# Side-chain recognition between a nanobody and a bacterial toxin

The surface covered by this nanobody belongs to the toxin component of a bacterial toxin-antitoxin system. It centres on a loop and the strand that follows it, where acidic side chains and accessible backbone groups lie between two largely hydrophobic patches.

Target sequence: MEFVFDPLKSDSSLAKHGIDFLAAQQLWNDSELLELPARTTGEPRSLVIGRIGLKHWSAVITYRDQSIRLISVRRSRPEEVELYEQF

Starting nanobody sequence: QVQLVESGGGLVQAGGTLKLSCAASGSISSMTRMAWYRQAPGKQRELVASIWRGDATDYADSVKGRFTISKDNAENTLYLRMNSLKPEDTAVYYCKALYNDYYERVTYWGQGTQVTVSS

Modelled complex:
Amino acid sequence: MEFVFDPLKSDSSLAKHGIDFLAAQQLWNDSELLELPARTTGEPRSLVIGRIGLKHWSAVITYRDQSIRLISVRRSRPEEVELYEQF
Amino acid sequence: QVQLVESGGGLVQAGGTLKLSCAASGSISSMTRMAWYRQAPGKQRELVASIWRGDATDYADSVKGRFTISKDNAENTLYLRMNSLKPEDTAVYYCKALYNDYYERVTYWGQGTQVTVSS
């Protein structure tokens, strides 16, 4: 699986949220990863919610040329954890 | 409710090629993920390949470079092209589809198709 991302956003995410976009790729090892449509103008985006270890993370992504573009990653909000766990 | 029906399995010599099909009774363009799994006798079912909404693909290490997952949204069909087959690829192959949105999460499984690779 191929990922693309802005390195400056990845560095900012590590500083701000404690995860860079290389580490965030581990979300796709979660067999229970939840992908929901996100509101967009223009290019379609998805919100993915999943686990890395014991922590829940939420990523905004888009698909580009059979690759996954990581746009942002942060800790999941309580309502996003609820969505992930209710199934 | 979506039904998945696999076909294209059979007996093949080692080094051979097969193409599996998984026909869906409904639209596959709405699925968040589709995948092929396999189960050999006495083993747990394992992921072989997956394809995500944007056609991003992932493969088990044991099949990388030999197998190709693809889908045709117009025909509502998922495919697995298997090249350079080995006896250890012998298994029942299952199609899986995942649909989810803010209100529900549904998993669909096919009944499986047998692949047997002889040495």

Residues are numbered sequentially along each chain, without an antibody numbering scheme. The interfaces were predicted, and all changes in binding were estimated by a computational model rather than measured.

At the start, the binder's CDR2 covered the patch formed by target Met1, Trp28, Leu33, Tyr63 and Ile68. CDR1 met the central loop and strand, while CDR3 reached the other patch, around target Leu36, Pro37, Leu83 and Phe87. Each variant was made from the best design so far and compared with it, and its substitutions were kept only if it ranked higher.

(1) Gly54Leu/Asp101Met ranked far lower than the starting design. Binder Gly54 in CDR2 had only grazed target Tyr63 and Gln66, and Asp101 in CDR3 had been just as marginal against target Leu36 and Phe87. With larger hydrophobic side chains at both positions, the nanobody could not be placed on the target with confidence. Such faint contacts did not explain the loss, and the effects of the two substitutions could not be separated.

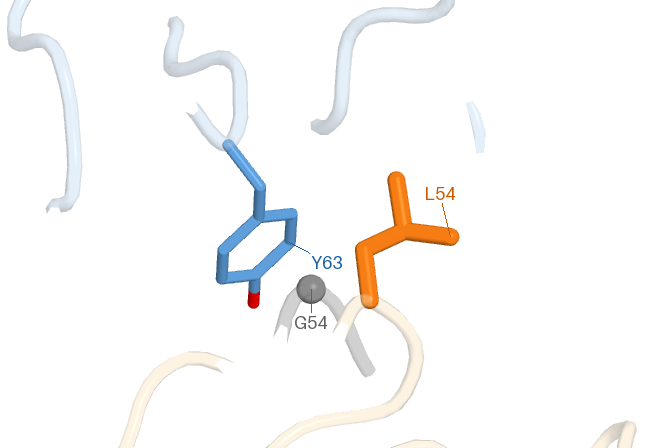
Gly54Leu beside target Tyr63, with the old side chain in gray, the new one in orange and the target in blue. The close-ups each come from a single predicted structure, whose polar contacts are dashed; only those that persist from model to model count as bonds in the text.

(2) Tyr102Val, in CDR3, was predicted to destabilize the complex severely. The tyrosine had rested against target Leu36, Pro37 and Leu83 and formed a hydrogen bond to the Pro37 backbone. The variant had no reliable binding geometry. Valine is hydrophobic but short, and it probably could not span the patch that the aromatic ring had covered.

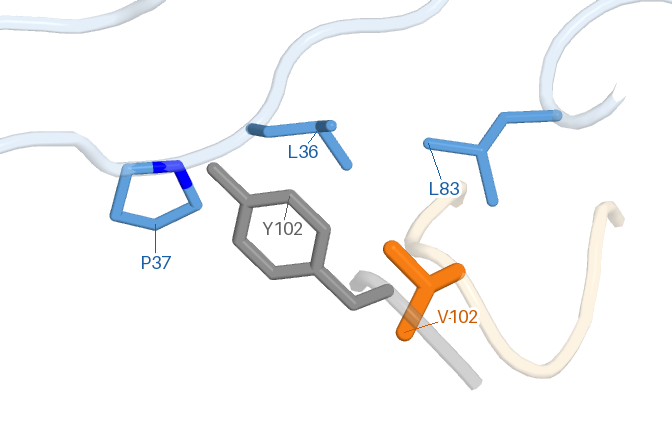
Tyr102Val with target Leu36, Pro37 and Leu83.

(3) Asp55Asn left the ranking essentially unchanged. Both the old and the new side chain at this CDR2 position merely brushed target Gln66. Asparagine keeps the approximate shape of aspartate without its charge, so the charge appeared to matter little here.

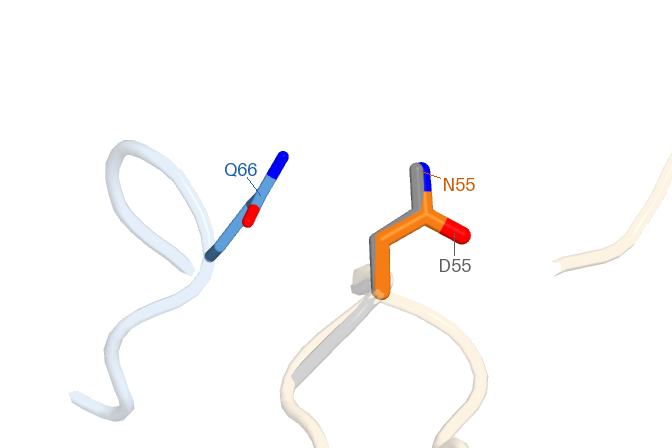
Asp55Asn near target Gln66.

(4) With Ala56Ile in CDR2, the design ranked lower. Alanine had contacted target Tyr63 and Ile68, and isoleucine extended this to Met1, Gln66 and Ser67. Elsewhere, binder Arg105 gained contact with target Leu34, while binder Trp52 lost contact with target Tyr63. Touching more of the target was not enough, perhaps because isoleucine was too bulky to sit comfortably in the space.

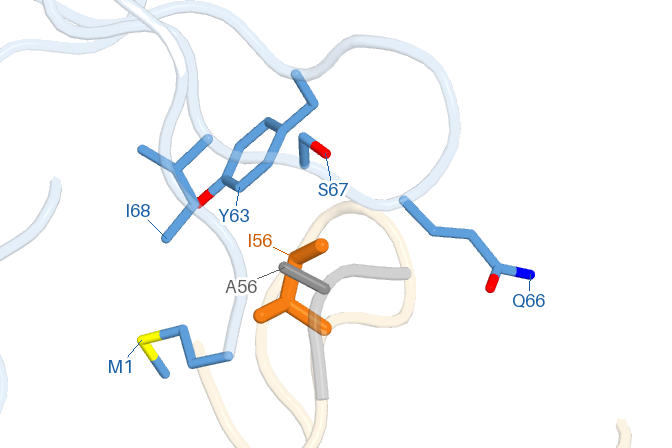
Ala56Ile among target Met1, Tyr63, Gln66, Ser67 and Ile68.

(5) Tyr103Phe ranked about level with the starting design. This CDR3 residue made only glancing contact with target Phe87, with or without its hydroxyl group, which suggested that the hydroxyl had no important role at the interface.

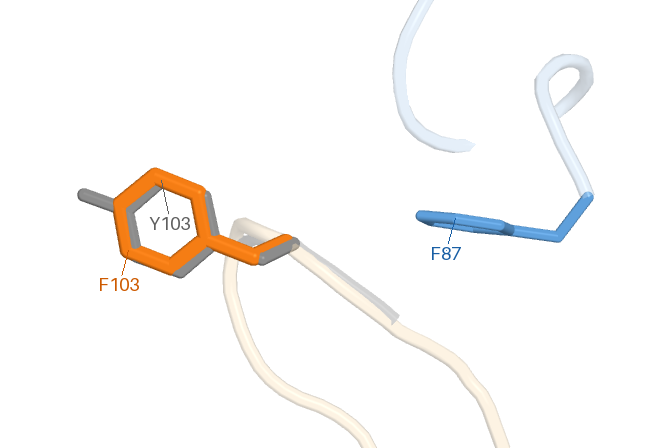
Tyr103Phe near target Phe87.

(6) Arg105His, also in CDR3, ranked much lower. Arginine had formed a salt bridge with target Glu32, hydrogen-bonded to the backbone of the same residue and lain against target Phe87. No dependable model of the complex emerged with histidine. Being shorter and mostly uncharged at neutral pH, it presumably supplied neither the reach nor the charge to engage the glutamate.

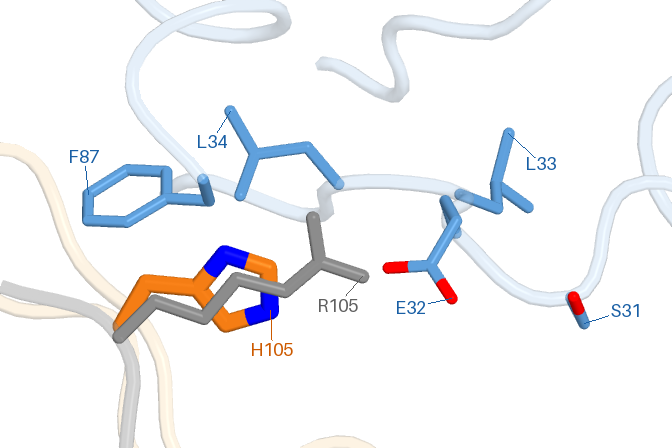
Arg105His with target Ser31, Glu32, Leu33, Leu34 and Phe87.

(7) A large destabilization was predicted for Arg33Glu in CDR1. The arginine had hydrogen-bonded to the backbone of target Ser31 and Leu33, and after the substitution the nanobody's position became uncertain. Arginine can donate hydrogen bonds to backbone carbonyls, whereas a glutamate carboxylate cannot. The new negative charge may also have been repelled by this acidic loop.

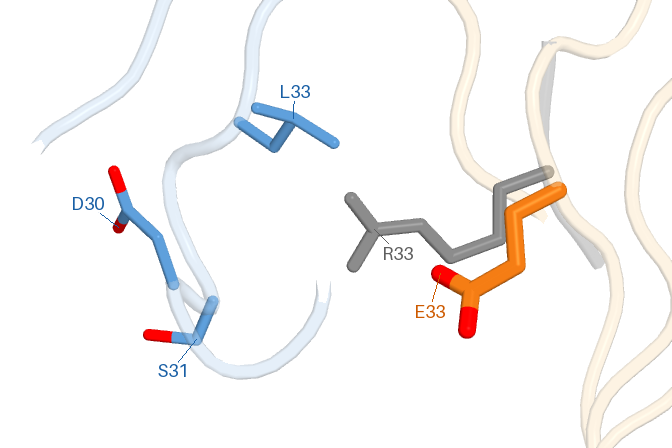
Arg33Glu with target Asp30, Ser31 and Leu33.

(8) Tyr103Arg made no appreciable difference to the ranking. Like tyrosine, arginine only skimmed target Phe87. That a flexible, charged side chain could stand in for an aromatic one was consistent with a position at the rim of the interface.

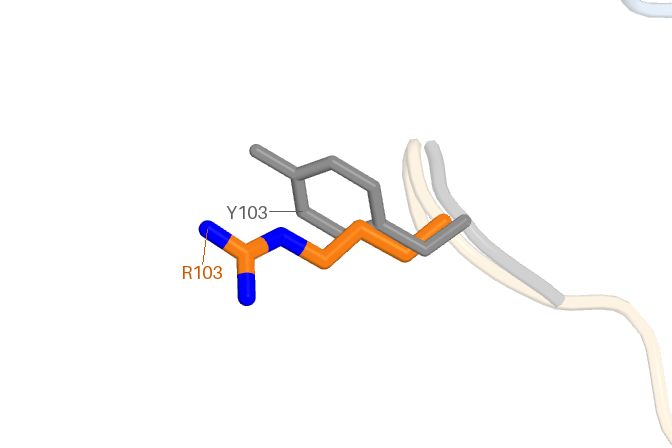
Tyr103Arg, with no target residue close enough to be drawn.

(9) Gly54Asp ranked far below the starting design. Glycine had lain at the edge of contact with target Tyr63 and Gln66, and the aspartate variant yielded no trustworthy arrangement of the two proteins. Unlike the first variant, this one isolated position 54. The CDR2 turn may need a backbone conformation that glycine adopts easily, or it may lack room for a larger residue, but the contacts did not settle the matter.

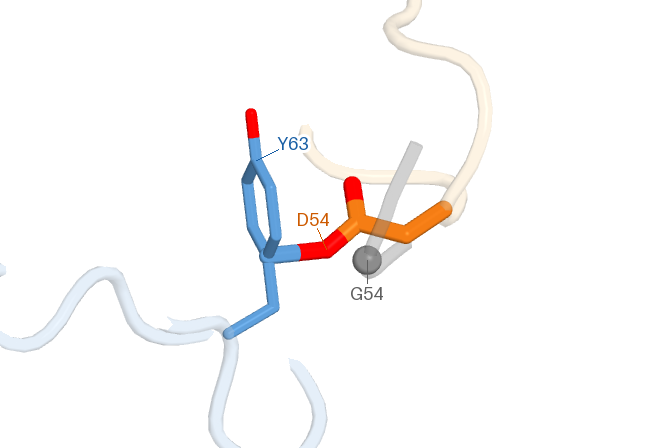
Gly54Asp beside target Tyr63.

(10) Ala56Val was predicted to stabilize the complex greatly, and it became the best design so far. Valine kept alanine's contacts with target Tyr63 and Ile68 and added Met1, Gln66 and Ser67, while binder Trp52 lost contact with target Tyr63. Isoleucine had touched the same residues with the opposite outcome, so the identity of the partners could not explain the difference. The likely distinction was fit: valine filled space that alanine left empty, and the extra carbon of isoleucine crowded it.

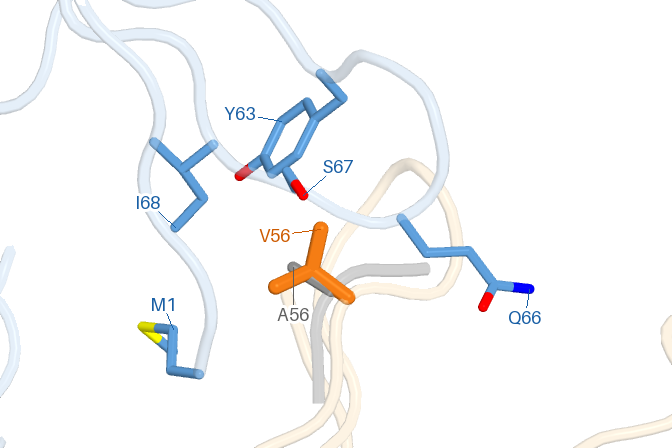
Ala56Val among target Met1, Tyr63, Gln66, Ser67 and Ile68.

(11) Val56Thr ranked far lower than its valine parent. Threonine still met target Met1, Tyr63 and Ile68 but no longer Gln66 or Ser67, and binder Arg33 lost its hydrogen bond to the backbone of target Leu33. Threonine has nearly the shape of valine, with a hydroxyl in place of a methyl group. The penalty therefore probably reflected the cost of putting a polar group in largely nonpolar surroundings.

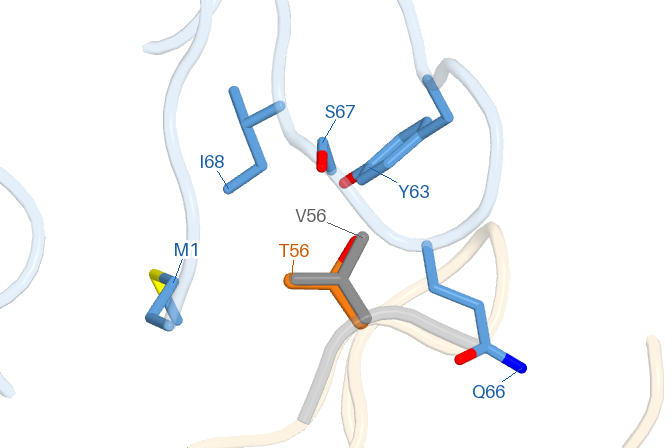
Val56Thr among target Met1, Tyr63, Gln66, Ser67 and Ile68.

(12) The pair Arg33Leu/Asp55Asn was predicted to be strongly destabilizing. The hydrogen bonds from binder position 33 to the backbone of target Ser31 and Leu33 disappeared, and the new leucine found no lasting contact. Binder Asn55 stayed on the fringe of target Gln66. Since Asp55Asn alone had been neutral in the starting design, the loss of arginine was the probable cause.

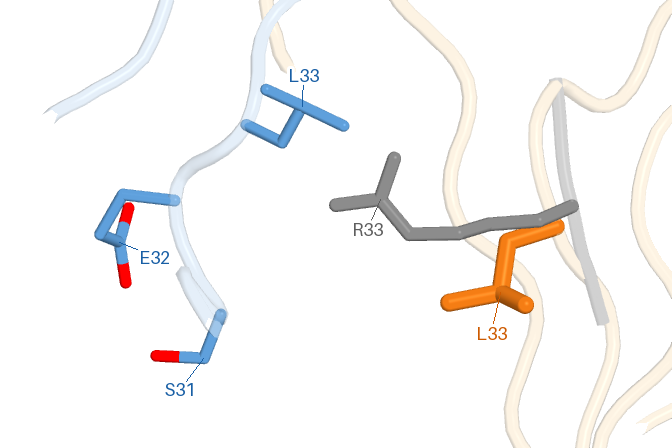
Arg33Leu with target Ser31, Glu32 and Leu33.

(13) Arg33His/Glu104Leu ranked lower than the best design so far. Histidine did not reproduce arginine's bonds to the target backbone or make any persistent contact. In CDR3, leucine lost the slight contact that Glu104 had made with target Phe87. The result agreed with a need for a long hydrogen-bond donor at position 33, although the share of each substitution remained unknown.

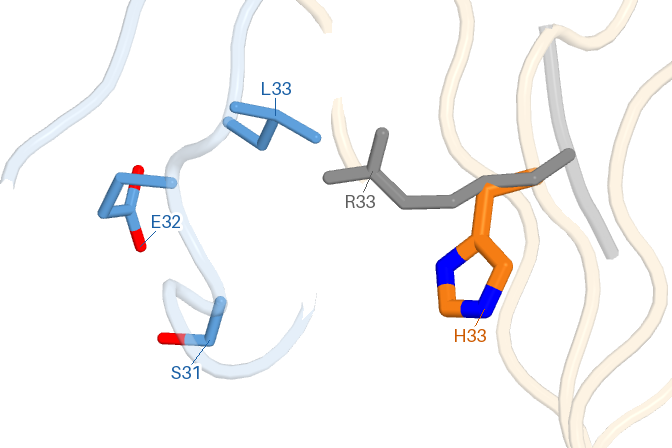
Arg33His with target Ser31, Glu32 and Leu33.

(14) For Trp52Phe/Tyr102Trp, the ranking stayed about the same. In CDR2, phenylalanine kept contact with target Met1 and Trp28 but exchanged Leu33 for Tyr63. In CDR3, tryptophan preserved the tyrosine's interactions and also reached target Leu47. Binder Arg105 took over contact with target Leu34 from binder Asn100, while binder Arg33 lost its bond to target Ser31 and binder Val56 its contact with target Met1. A gain at one site may have offset a loss at the other, but neither substitution was tested alone.

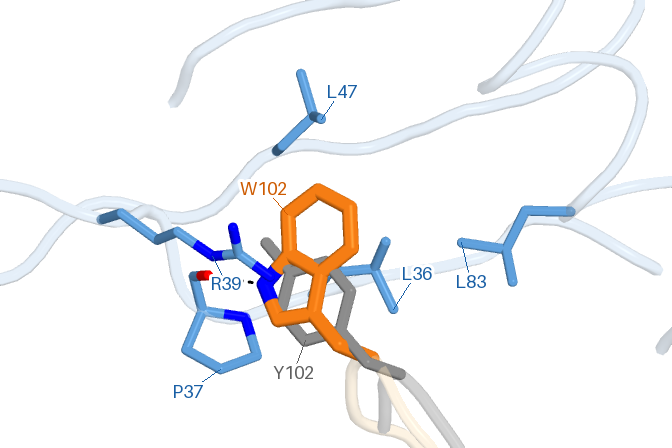
Tyr102Trp with target Leu36, Pro37, Arg39, Leu47 and Leu83.

(15) Tyr102Trp/Tyr103Val ranked higher, and both substitutions were carried forward with Val56. Tryptophan again added target Leu47 to Leu36, Pro37 and Leu83 while keeping the hydrogen bond to the Pro37 backbone, and Val103 only grazed target Phe87. Binder Asp101 gained contact with target Pro37. Binder Arg105 shifted its backbone bond from target Glu32 to Leu33 and replaced binder Asn100 against target Leu34, while binder Arg33 lost its bond to target Ser31. Given the earlier tolerance of position 103, broader coverage by the indole ring was a plausible source of the gain, though valine may have contributed.

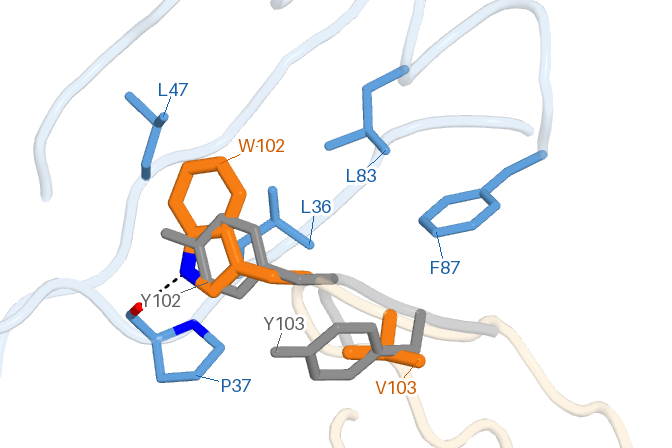
Tyr102Trp/Tyr103Val with target Leu36, Pro37, Leu47, Leu83 and Phe87.

(16) Asp58Lys/Asn100Asp was predicted to stabilize the complex further, and the pair was kept. In CDR2, lysine retained aspartate's contact with target Met1 and added a hydrogen bond to the backbone of target Trp28, a role suited to a long side chain ending in a donor. In CDR3, Asp100 kept the bond to the backbone of target Glu35 and restored contact with target Leu34. Binder Thr57 formed a backbone-to-backbone hydrogen bond with target Met1, and binder Arg33 and Arg105 regained their bonds to the backbone of target Ser31 and Glu32, respectively. Binder Asp101 lost contact with target Pro37. The fuller hydrogen-bond network may explain the gain, which could not be assigned to either substitution alone.

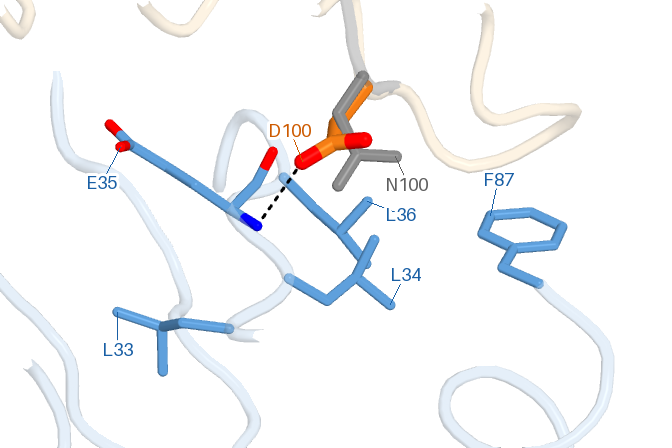
Asn100Asp with target Leu33, Leu34, Glu35, Leu36 and Phe87.

The best design overall was this last variant, carrying Ala56Val/Asp58Lys/Asn100Asp/Tyr102Trp/Tyr103Val. It ranked far higher than the starting nanobody, and its interface was predicted with confidence.

Final nanobody sequence: QVQLVESGGGLVQAGGTLKLSCAASGSISSMTRMAWYRQAPGKQRELVASIWRGDVTKYADSVKGRFTISKDNAENTLYLRMNSLKPEDTAVYYCKALYDDWVERVTYWGQGTQVTVSS

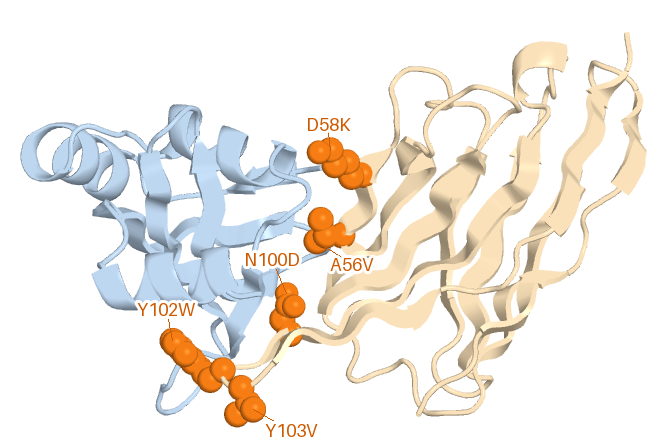
The whole final complex, with the target in pale blue, the binder in pale orange and the side chains that differ from the start as orange spheres.

Against this target, the predictions favor well-fitted nonpolar side chains on both hydrophobic patches. At binder position 56, facing target Met1, Tyr63 and Ile68, they favor valine over smaller alanine, larger isoleucine and polar threonine, with binder Trp52 alongside on target Met1, Trp28 and Leu33. At position 102 they favor a large aromatic residue that covers target Leu36, Pro37 and Leu83 and hydrogen-bonds to the backbone. The tryptophan of the best design also reached target Leu47.

Between the patches, the predictions favor long, positively charged hydrogen-bond donors: binder Arg33 for the backbone of target Ser31 and Leu33, and binder Arg105 for the charge and backbone of target Glu32. Binder Lys58 and Asp100, favored as a pair, engage the target backbone at Trp28 and Glu35. Binder positions 55 and 103 appeared tolerant of the substitutions tried. The changes to avoid are replacing Arg33 or Arg105, giving up Gly54, putting a small side chain at position 102, and making position 56 bulkier or more polar than valine.